# Substitutions in a minibinder against integration host factor subunit beta

Our target was integration host factor subunit beta: MVRPKKTSRPGRRPRAAHATMTRRELAQKIHERLGRLYTANEMLECVQAMIDCMAETMLEGRHIEFRDFGVFEVVERKARLGRNPRKPDELFPIPARRIIKFKIARKLMDQLSPK

The starting minibinder, 68 residues long, was: SEEELQLALRFFDGALDWMVEEARRRGPKGPFGRIFRDPNDPDSPEPSPEQIEQFREAMRALIEALFS

Predicted starting complex, target first:
């Protein structure tokens, strides 16, 4: 009965996930072309930090403007009373809520139309 | 498609510009210091213009490769 196995290996563990496999391959190509400026892992960490900061900013109620792309706005809808059309003599509270609205930039809209 | 590529490139350009401004607003304690860190000044709170453009070009190349 053989029990001991050598289980440690330097940096060989696969990280395969459907979308991340493609990004990993492409990031490796970029790394080769740009030298050592940015590793694939550094670029992924930057993307994650970007997403986290966007979420934090919107939770603070601030808008996010991407120049020439659009604006992500935090909008609060007031609390109100709603009416079910099937039960018109009943009113029910609709609570205030926050939503995110995206307003596309005019420049981007124009470029999407004329090619 | 070419339309999707141009949309992605414009999205990232806008996102990066927003990130630079947000990093400036948040100052040295902001989460973006790591994104634009100068290898010769790891405590720099603001990215140099060269770091920003190097990162922009790296990400644009990645985006272009995704659509090739």
């Amino acid at each position: 009965m053989v029990r001991p196995k050598k289980t440690s290996r330097p940096g060989r563990r696969p990280r395969a996930a459907h979308a991340t496999m493609t990004r990993r391959e492409l990031a490796q190509k970029i790394h080769e072309r740009l030298g050592r400026l940015y590793t694939a892992n550094e670029m992924l960490e930057c993307v994650q930090a970007m997403i986290d900061c966007m979420a934090e900013t919107m939770l603070e109620g601030r808008h996010i403007e991407f120049r020439d792309f659009g604006v992500f706005e935090v909008v609060e809808r007031k609390a109100r009373l709603g009416r079910n059309p099937r039960k018109p003599d009943e009113l029910f509270p609709i609570p205030a809520r926050r939503i995110i609205k995206f307003k596309i930039a005019r420049k981007l809209m124009d470029q999407l139309s004329p090619k | 498609s070419e339309e999707e590529l141009q949309l992605a490139l414009r999205f990232f350009d806008g996102a990066l510009d927003w990130m630079v401004e947000e990093a400036r607003r948040r100052g040295p304690k902001g989460p973006f210091g790591r994104i634009f860190r100068d290898p010769n000044d790891p405590d720099s709170p603001e990215p140099s213009p060269e770091q920003i453009e190097q990162f922009r070009e790296a990400m644009r190349a990645l985006i272009e490769a995704l659509f090739s």

Every structure and outcome here was computed, and none was measured in an assay.

## Design 1: E2Y+E3W+W18Y

For E2Y+E3W+W18Y, predicted affinity stayed about level with the starting binder, which remained the running best. In the binder's first helix, Trp18 had rested against the target's Cys53, Met54, Thr57, Ile64 and Phe66. Tyrosine kept most of that packing and hydrogen-bonded to Thr57 and the backbone of Cys53 and Met54, so another aromatic ring apparently could serve here. Nearby, binder Arg26 lost its links to target Thr57 and Glu60. The binder's new Tyr2 and Trp3 made little or no contact.

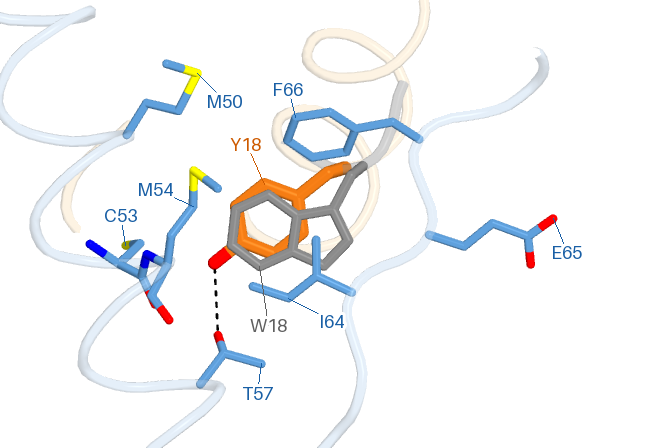
W18Y beside target Cys53, Met54, Thr57 and Phe66, with the old side chain gray, the new one orange and target residues blue. Only one of the repeated predictions is pictured each time, with dashes for its possible hydrogen bonds; the text follows the consensus of the predictions, so the two can differ.

## Design 2: E3T+F11Q+G14N

The modeling suggested that E3T+F11Q+G14N greatly loosened binding versus the running best. No reliable complex emerged, leaving only the old contacts as clues. Phe11, in the binder's first helix, had nestled against target Phe66 and Phe69, greasy partners for a polar glutamine. Binder Gly14 had grazed target Glu65, Phe66 and Arg67, where asparagine may have lacked room.

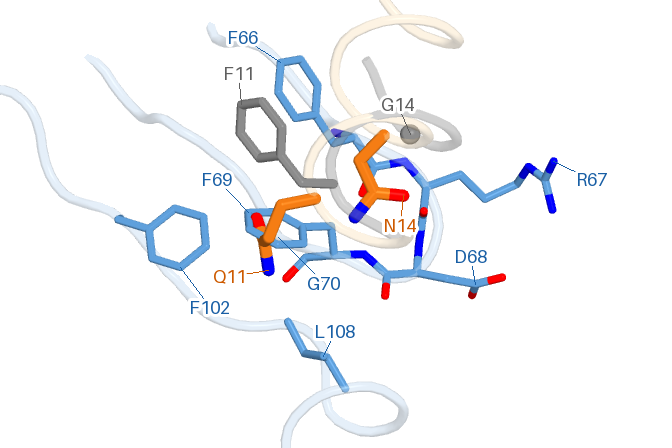
F11Q+G14N overlaid on the earlier pose, near target Phe66, Arg67 and Phe69.

## Design 3: E22S+F55G

So here was the deal with E22S+F55G: it was predicted to bind far worse, and its placement was uncertain. Binder Glu22 had formed a salt bridge with target Arg62, while Phe55, in the binder's second helix, had leaned on target Tyr38 and Cys46. Serine removed the charge, and glycine removed the ring and may have weakened the helix. Either could have done the damage.

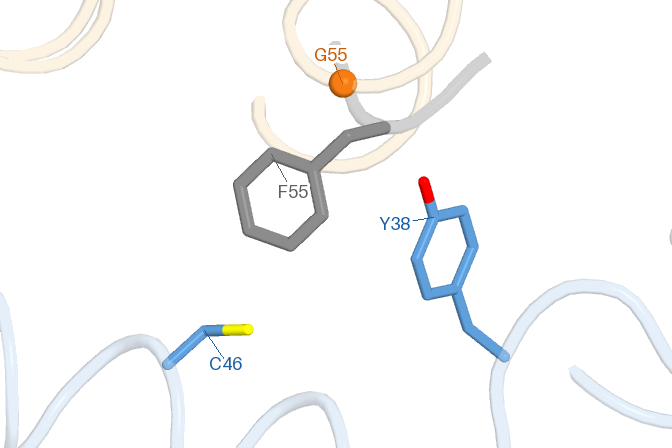
F55G overlaid on the earlier pose, with target Tyr38 and Cys46.

## Design 4: L16H+D17E+Q51R

The short version for L16H+D17E+Q51R: likely no change in predicted binding. At binder position 17, the longer glutamate preserved the salt bridge to target Arg67 and also lay against it. Binder Arg51 only brushed target Tyr38, giving up glutamine's backbone hydrogen bond, and position 16 stayed out of contact. These substitutions were not kept.

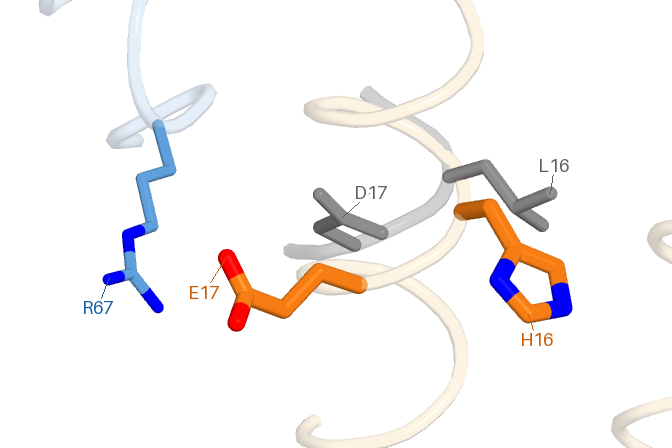
L16H+D17E with target Arg67.

## Design 5: D17Q+R26K

For D17Q+R26K, computed affinity again held about level, and the running best stood. Binder Gln17 traded the salt bridge with target Arg67 for a hydrogen bond to its backbone. Late in the binder's first helix, Arg26 had reached target Cys53, Glu56, Thr57 and Glu60. Lysine lost all that and still sat near the target's positive Arg62. These salt bridges therefore looked dispensable, perhaps because water competed for the charges.

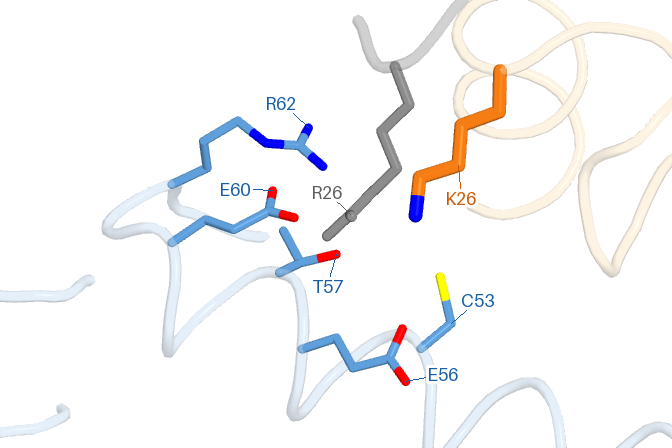
R26K among target Cys53, Glu56, Thr57, Glu60 and Arg62.

## Design 6: F55Q+M59L+A65E

The modeled complex suggested that F55Q+M59L+A65E loosened binding. All three sat in the binder's second helix. Leu59 still met target Met43, and Glu65 kept target Leu26 while adding a salt bridge to target Arg33. Gln55 hydrogen-bonded to target Tyr38 but no longer reached Cys46. Plausibly, new polar contacts could not repay the loss of the ring, though that substitution was not isolated.

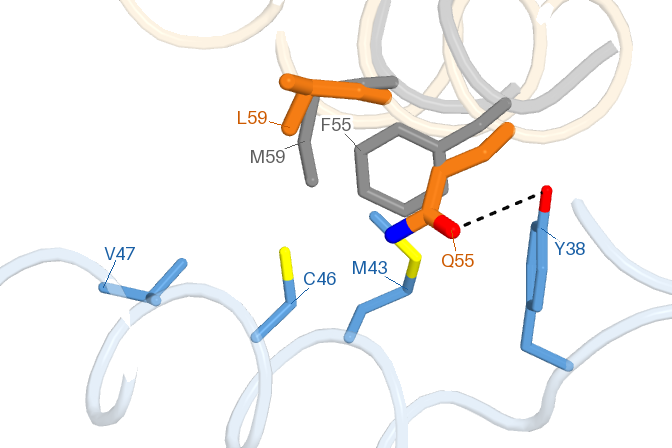
F55Q+M59L near target Tyr38, Met43, Cys46 and Val47.

## Design 7: R10K+G14Q+F32L

Here was the deal with R10K+G14Q+F32L: predicted binding was much weaker, with no trustworthy arrangement of the two proteins. Binder Arg10 had lain along target Asp68, Phe69 and Leu108 and hydrogen-bonded to Gln111, whereas the binder's loop residue Phe32 had lacked a consistent partner. Once again binder Gly14 had acquired a side chain, making crowding a reasonable suspicion.

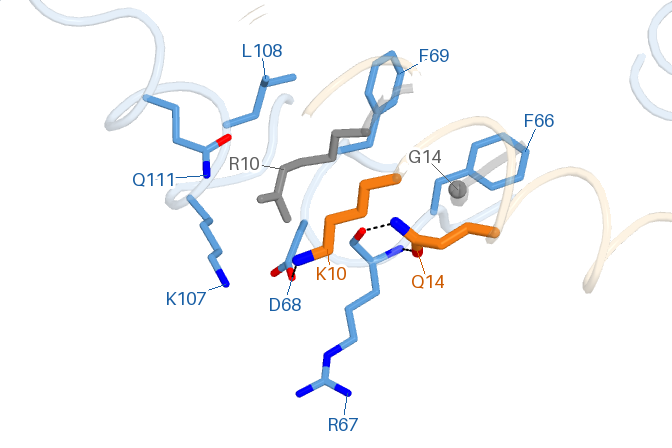
R10K+G14Q near target Phe66, Asp68, Phe69, Leu108 and Gln111.

## Design 8: R26Y+A61K

The short version for R26Y+A61K: likely worse binding, by prediction. Binder Tyr26 hydrogen-bonded to target Arg62 in place of arginine's wider network, and binder Lys61 lost alanine's faint touch on target Ile30. Next door, binder Leu62 lost target Leu26 and picked up Leu44. Since Design 5 had shed the Arg26 salt bridges without apparent cost, their loss alone was a poor explanation.

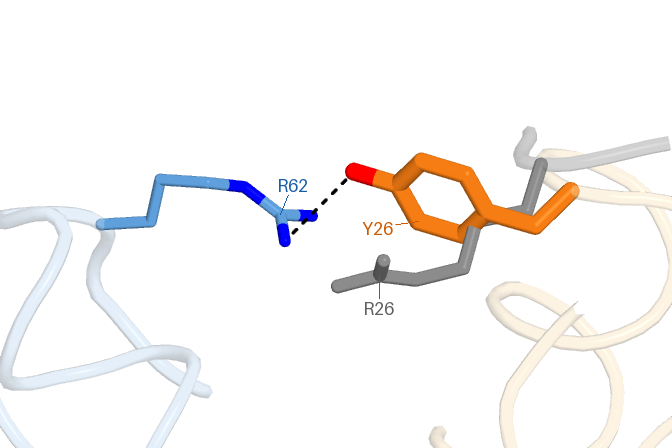
R26Y and target Arg62, with the old binder overlaid on the new pose.

## Design 9: G14A+W18I+R26N

For G14A+W18I+R26N, expected affinity fell sharply, and the binder could not be placed reliably. Isoleucine, smaller and branched near the backbone, probably could not cover the target patch around Met54, Ile64 and Phe66 as Trp18 had. But the binder also gained a methyl group at position 14 and lost Arg26, so the blame could not be assigned.

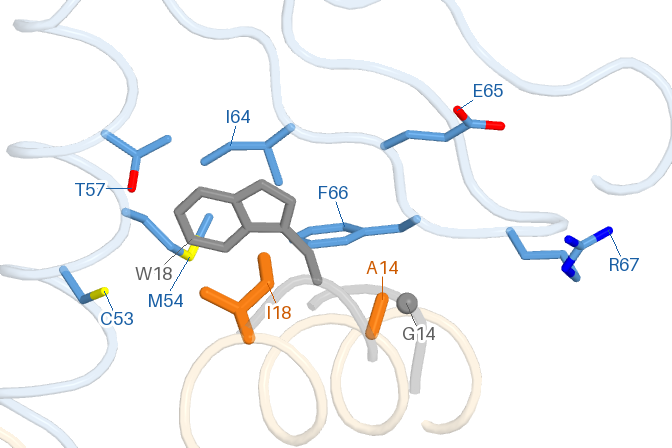
G14A+W18I near target Cys53, Met54, Ile64, Phe66 and Arg67.

## Design 10: F11Y+D17A+A58F

The modeling pointed to far looser binding for F11Y+D17A+A58F and gave no dependable complex. Binder Tyr11 brought a hydroxyl to a site facing target Phe66 and Phe69, and binder Ala17 could not pair with target Arg67. In the binder's second helix, little Ala58 had sat against target Met43, where phenylalanine may have been too bulky.

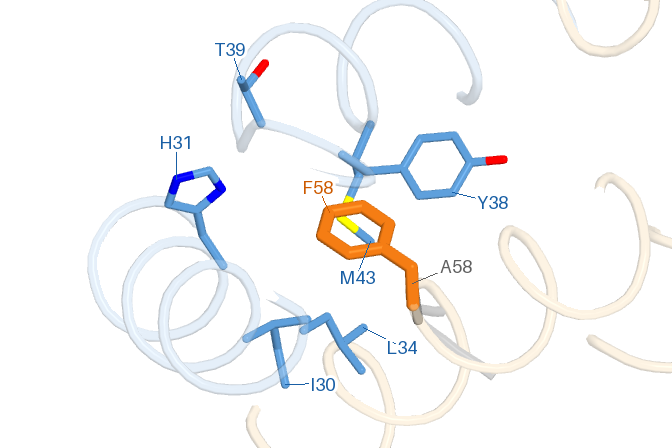
A58F overlaid on the earlier pose, among target Ile30, Leu34, Tyr38 and Met43.

## Design 11: R10A+D17E+E21R

So here was the deal with R10A+D17E+E21R: it was predicted to bind better, and all three substitutions entered the running best. Binder Glu21 had had no regular partner, but arginine reached the backbone of Glu65, in a target strand, and made a hydrogen bond. Binder Ala10 now only skimmed target Phe69, and Glu17 only skimmed target Glu65 and Arg67. Elsewhere, binder Phe32 gained target Ala49, and binder Ile35 gained target Tyr38. The new backbone bond was a plausible contributor, though never tested alone.

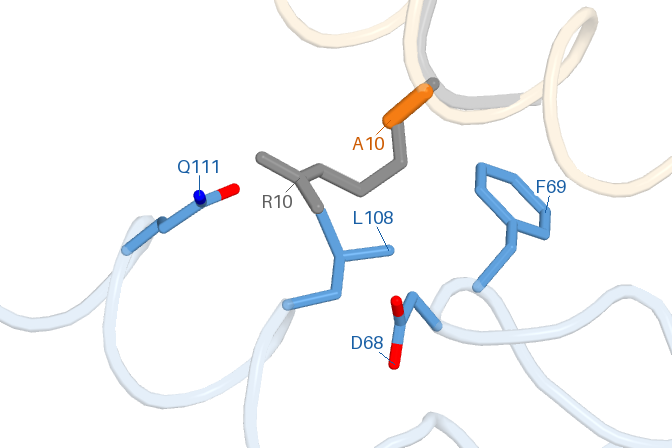
R10A with target Asp68, Phe69, Leu108 and Gln111.

## Design 12: F11I+L66R

The short version for F11I+L66R: far worse predicted binding than the new running best, and no settled placement. Binder Phe11 had met target Phe66 and Phe69, and isoleucine offered grease without a flat ring. Near the binder's end, Leu66 had touched target Leu26, an unpromising neighbor for charged arginine. Both helices may thus have lost a hydrophobic foothold.

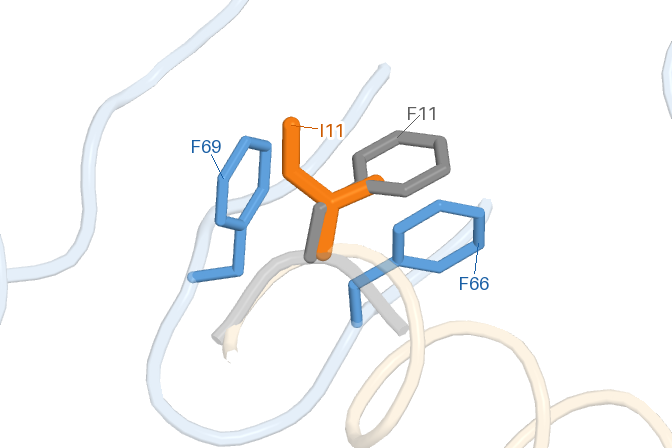
F11I overlaid on the earlier pose, beside target Phe66 and Phe69.

## Design 13: W18I+I35Y

For W18I+I35Y, predicted affinity dropped steeply, leaving the geometry in doubt. Binder Trp18 had spanned target Met50, Cys53, Met54, Ile64 and Phe66, and this second setback with isoleucine strengthened the case for a broad ring. Still, the binder's loop residue Ile35 had fitted against target Tyr38 and Cys46, and a larger tyrosine could have disturbed that too.

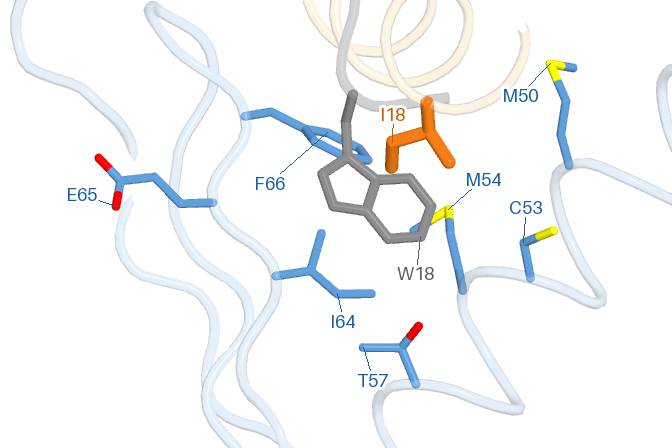
W18I among target Met50, Cys53, Met54, Ile64 and Phe66.

## Design 14: D38P+E53F

The modeled complex suggested that D38P+E53F tightened binding, and both substitutions were carried forward. Neither acidic residue had held on to the target. Afterward, binder Pro38 still did not, and binder Phe53 merely grazed target Leu34, so direct contacts explained little. However, the binder's neighboring Pro39 now settled against target Arg36, while binder Arg26 and Pro31 left target Cys53. Proline restricts the backbone and may have steadied the loop in a useful shape.

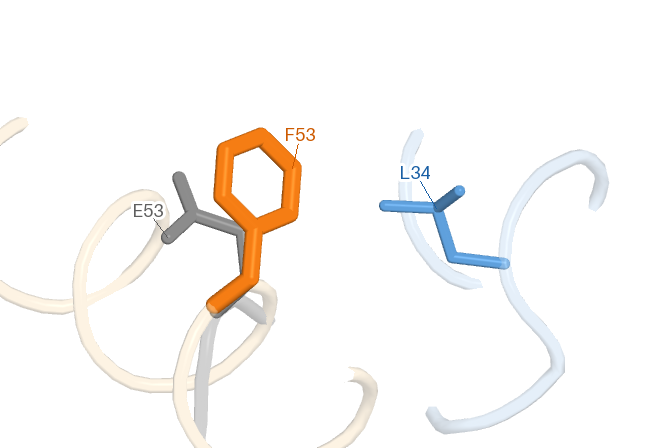
E53F and target Leu34, with the old binder overlaid on the new pose.

## Design 15: L7Y+G14Y+L62W

Here was the deal with L7Y+G14Y+L62W: it was expected to bind far worse than the updated running best. Binder Tyr14 pressed against target Phe66, Asp68 and Phe69, and binder Trp62 spread over a patch including target Leu26, Ile30 and Met43, where the old residues had hardly touched. Yet binder Tyr7 lost leucine's packing with target Phe69 and Leu108, and binder Ile35 and Gln51 lost backbone hydrogen bonds with target Tyr38. The extra bulk may have pried other contacts apart.

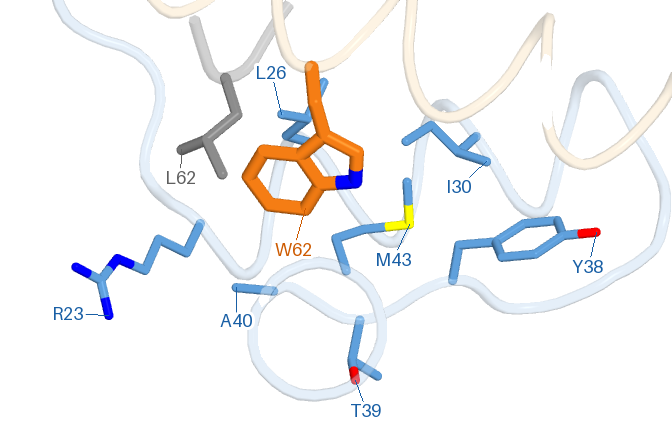
L62W among target Arg23, Leu26, Ile30, Ala40 and Met43.

## Design 16: L7Q+E17R+R26K

The short version for L7Q+E17R+R26K: likely much worse binding in the model. The binder's polar Gln7 left target Phe69 and Leu108 for Leu112. Binder Arg17 put a positive charge beside target Arg67, and binder Lys26 lost the salt bridge to target Glu56. R26K had been tolerated in Design 5, so lost hydrophobic packing and charge repulsion seemed the likelier causes.

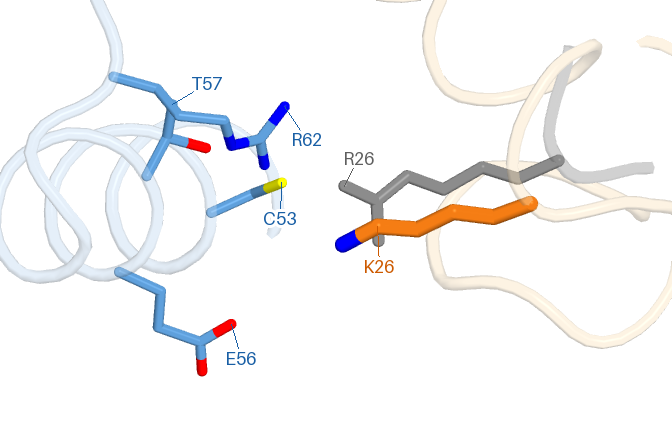
R26K with target Cys53, Glu56, Thr57 and Arg62.

## Design 17: F11W+E22W+Q54I

For F11W+E22W+Q54I, computed affinity fell a long way, and no convincing complex formed. Binder Trp11 may have been too large beside target Phe66 and Phe69, and binder Trp22 had no charge to offer target Arg62. Gln54, in the binder's second helix, had by now been hydrogen-bonding to the backbone of target Leu34 and Arg36, which an isoleucine side chain could not do.

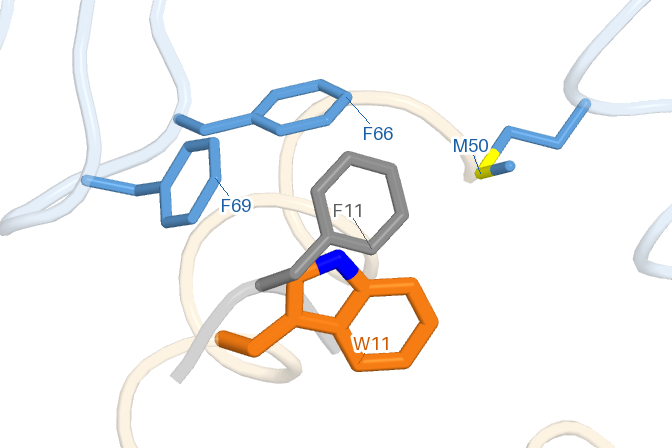
F11W overlaid on the earlier pose, near target Met50, Phe66 and Phe69.

## Design 18: F32V+Q51E+Q54Y

The modeled complex indicated much looser binding for F32V+Q51E+Q54Y, and the binder moved on the target. Binder Phe32 had covered target Ala49, Met50 and Cys53, but valine reached only Cys53. Binder Glu51 lost the hydrogen bonds with target Tyr38, and binder Tyr54 lost those with target Leu34 and Arg36. Binder Ile35 and Pro39 also lost packing there, suggesting that the grip on this target loop had weakened as a whole.

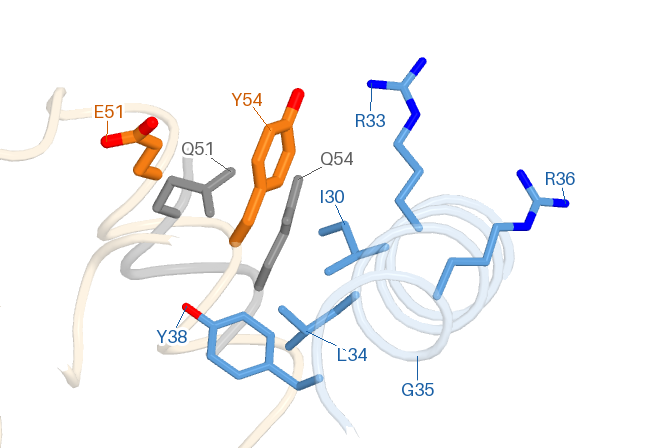
Q51E+Q54Y near target Leu34, Gly35, Arg36 and Tyr38.

## Design 19: N40D+S44A

So here was the deal with N40D+S44A: it was predicted to bind about the same, and the running best stood. Both positions lay in the binder's loop without lasting target contact before or after, which fitted the outcome.

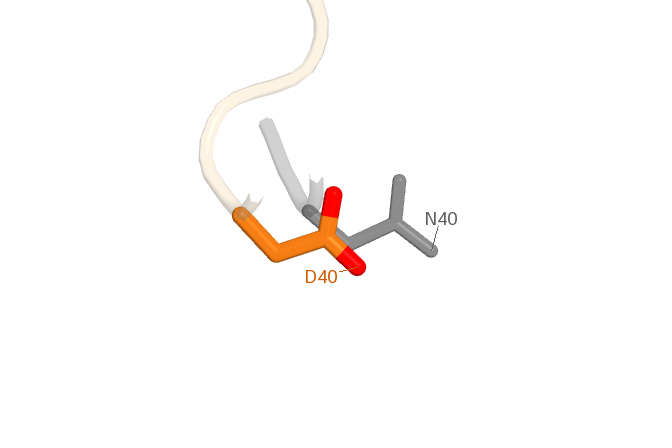
N40D, with no target residue close enough to be drawn.

## R10A+D17E+E21R+D38P+E53F

The overall best was Design 14, which included the substitutions of Design 11 and was predicted to bind far better than the start, with a confidently modeled interface.

Its sequence was: SEEELQLALAFFDGALEWMVREARRRGPKGPFGRIFRPPNDPDSPEPSPEQIFQFREAMRALIEALFS

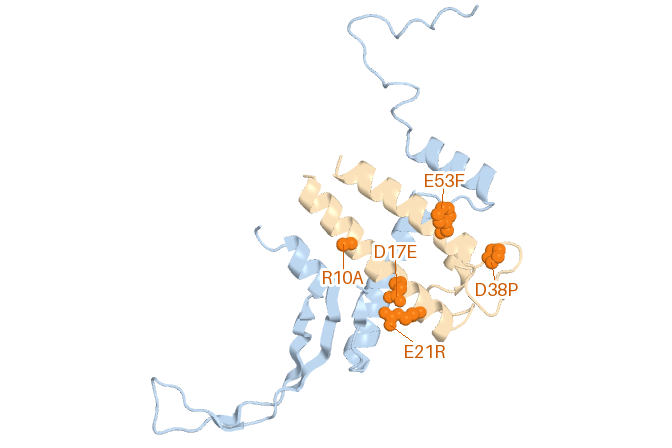
The whole final complex, with the target pale blue, the binder pale orange and the side chains that differ from the start as orange spheres.

So what did this target want? Because substitutions always came in groups, each lesson remained an inference. Along the binder's first helix, the predictions favored a hydrophobic face: Leu7 against target Phe69 and Leu108, Phe11 against target Phe66 and Phe69, and a broad ring at position 18, tryptophan or tyrosine, over target Cys53, Met54, Ile64 and Phe66. Every design that replaced binder Leu7, Phe11 or tiny Gly14 fared far worse.

Around that face, they favored binder Arg21 reaching the backbone of target Glu65, binder Glu22 paired with target Arg62, and an acidic or neutral polar residue at binder position 17 beside target Arg67. Farther along, they favored binder Phe32 over target Ala49, Met50 and Cys53, and binder Phe55 against target Tyr38, Met43 and Cys46. The binder's Ile35, Pro39, Gln51 and Gln54 held the target's stretch from Leu34 to Tyr38 through packing and hydrogen bonds, perhaps helped by binder Pro38.

The predictions argued against stripping the rings from binder positions 11, 18 and 55, adding bulk at 14, 58 or 62, and placing a positive charge at 17. They favored keeping the hydrophobic center intact and making changes around its edges.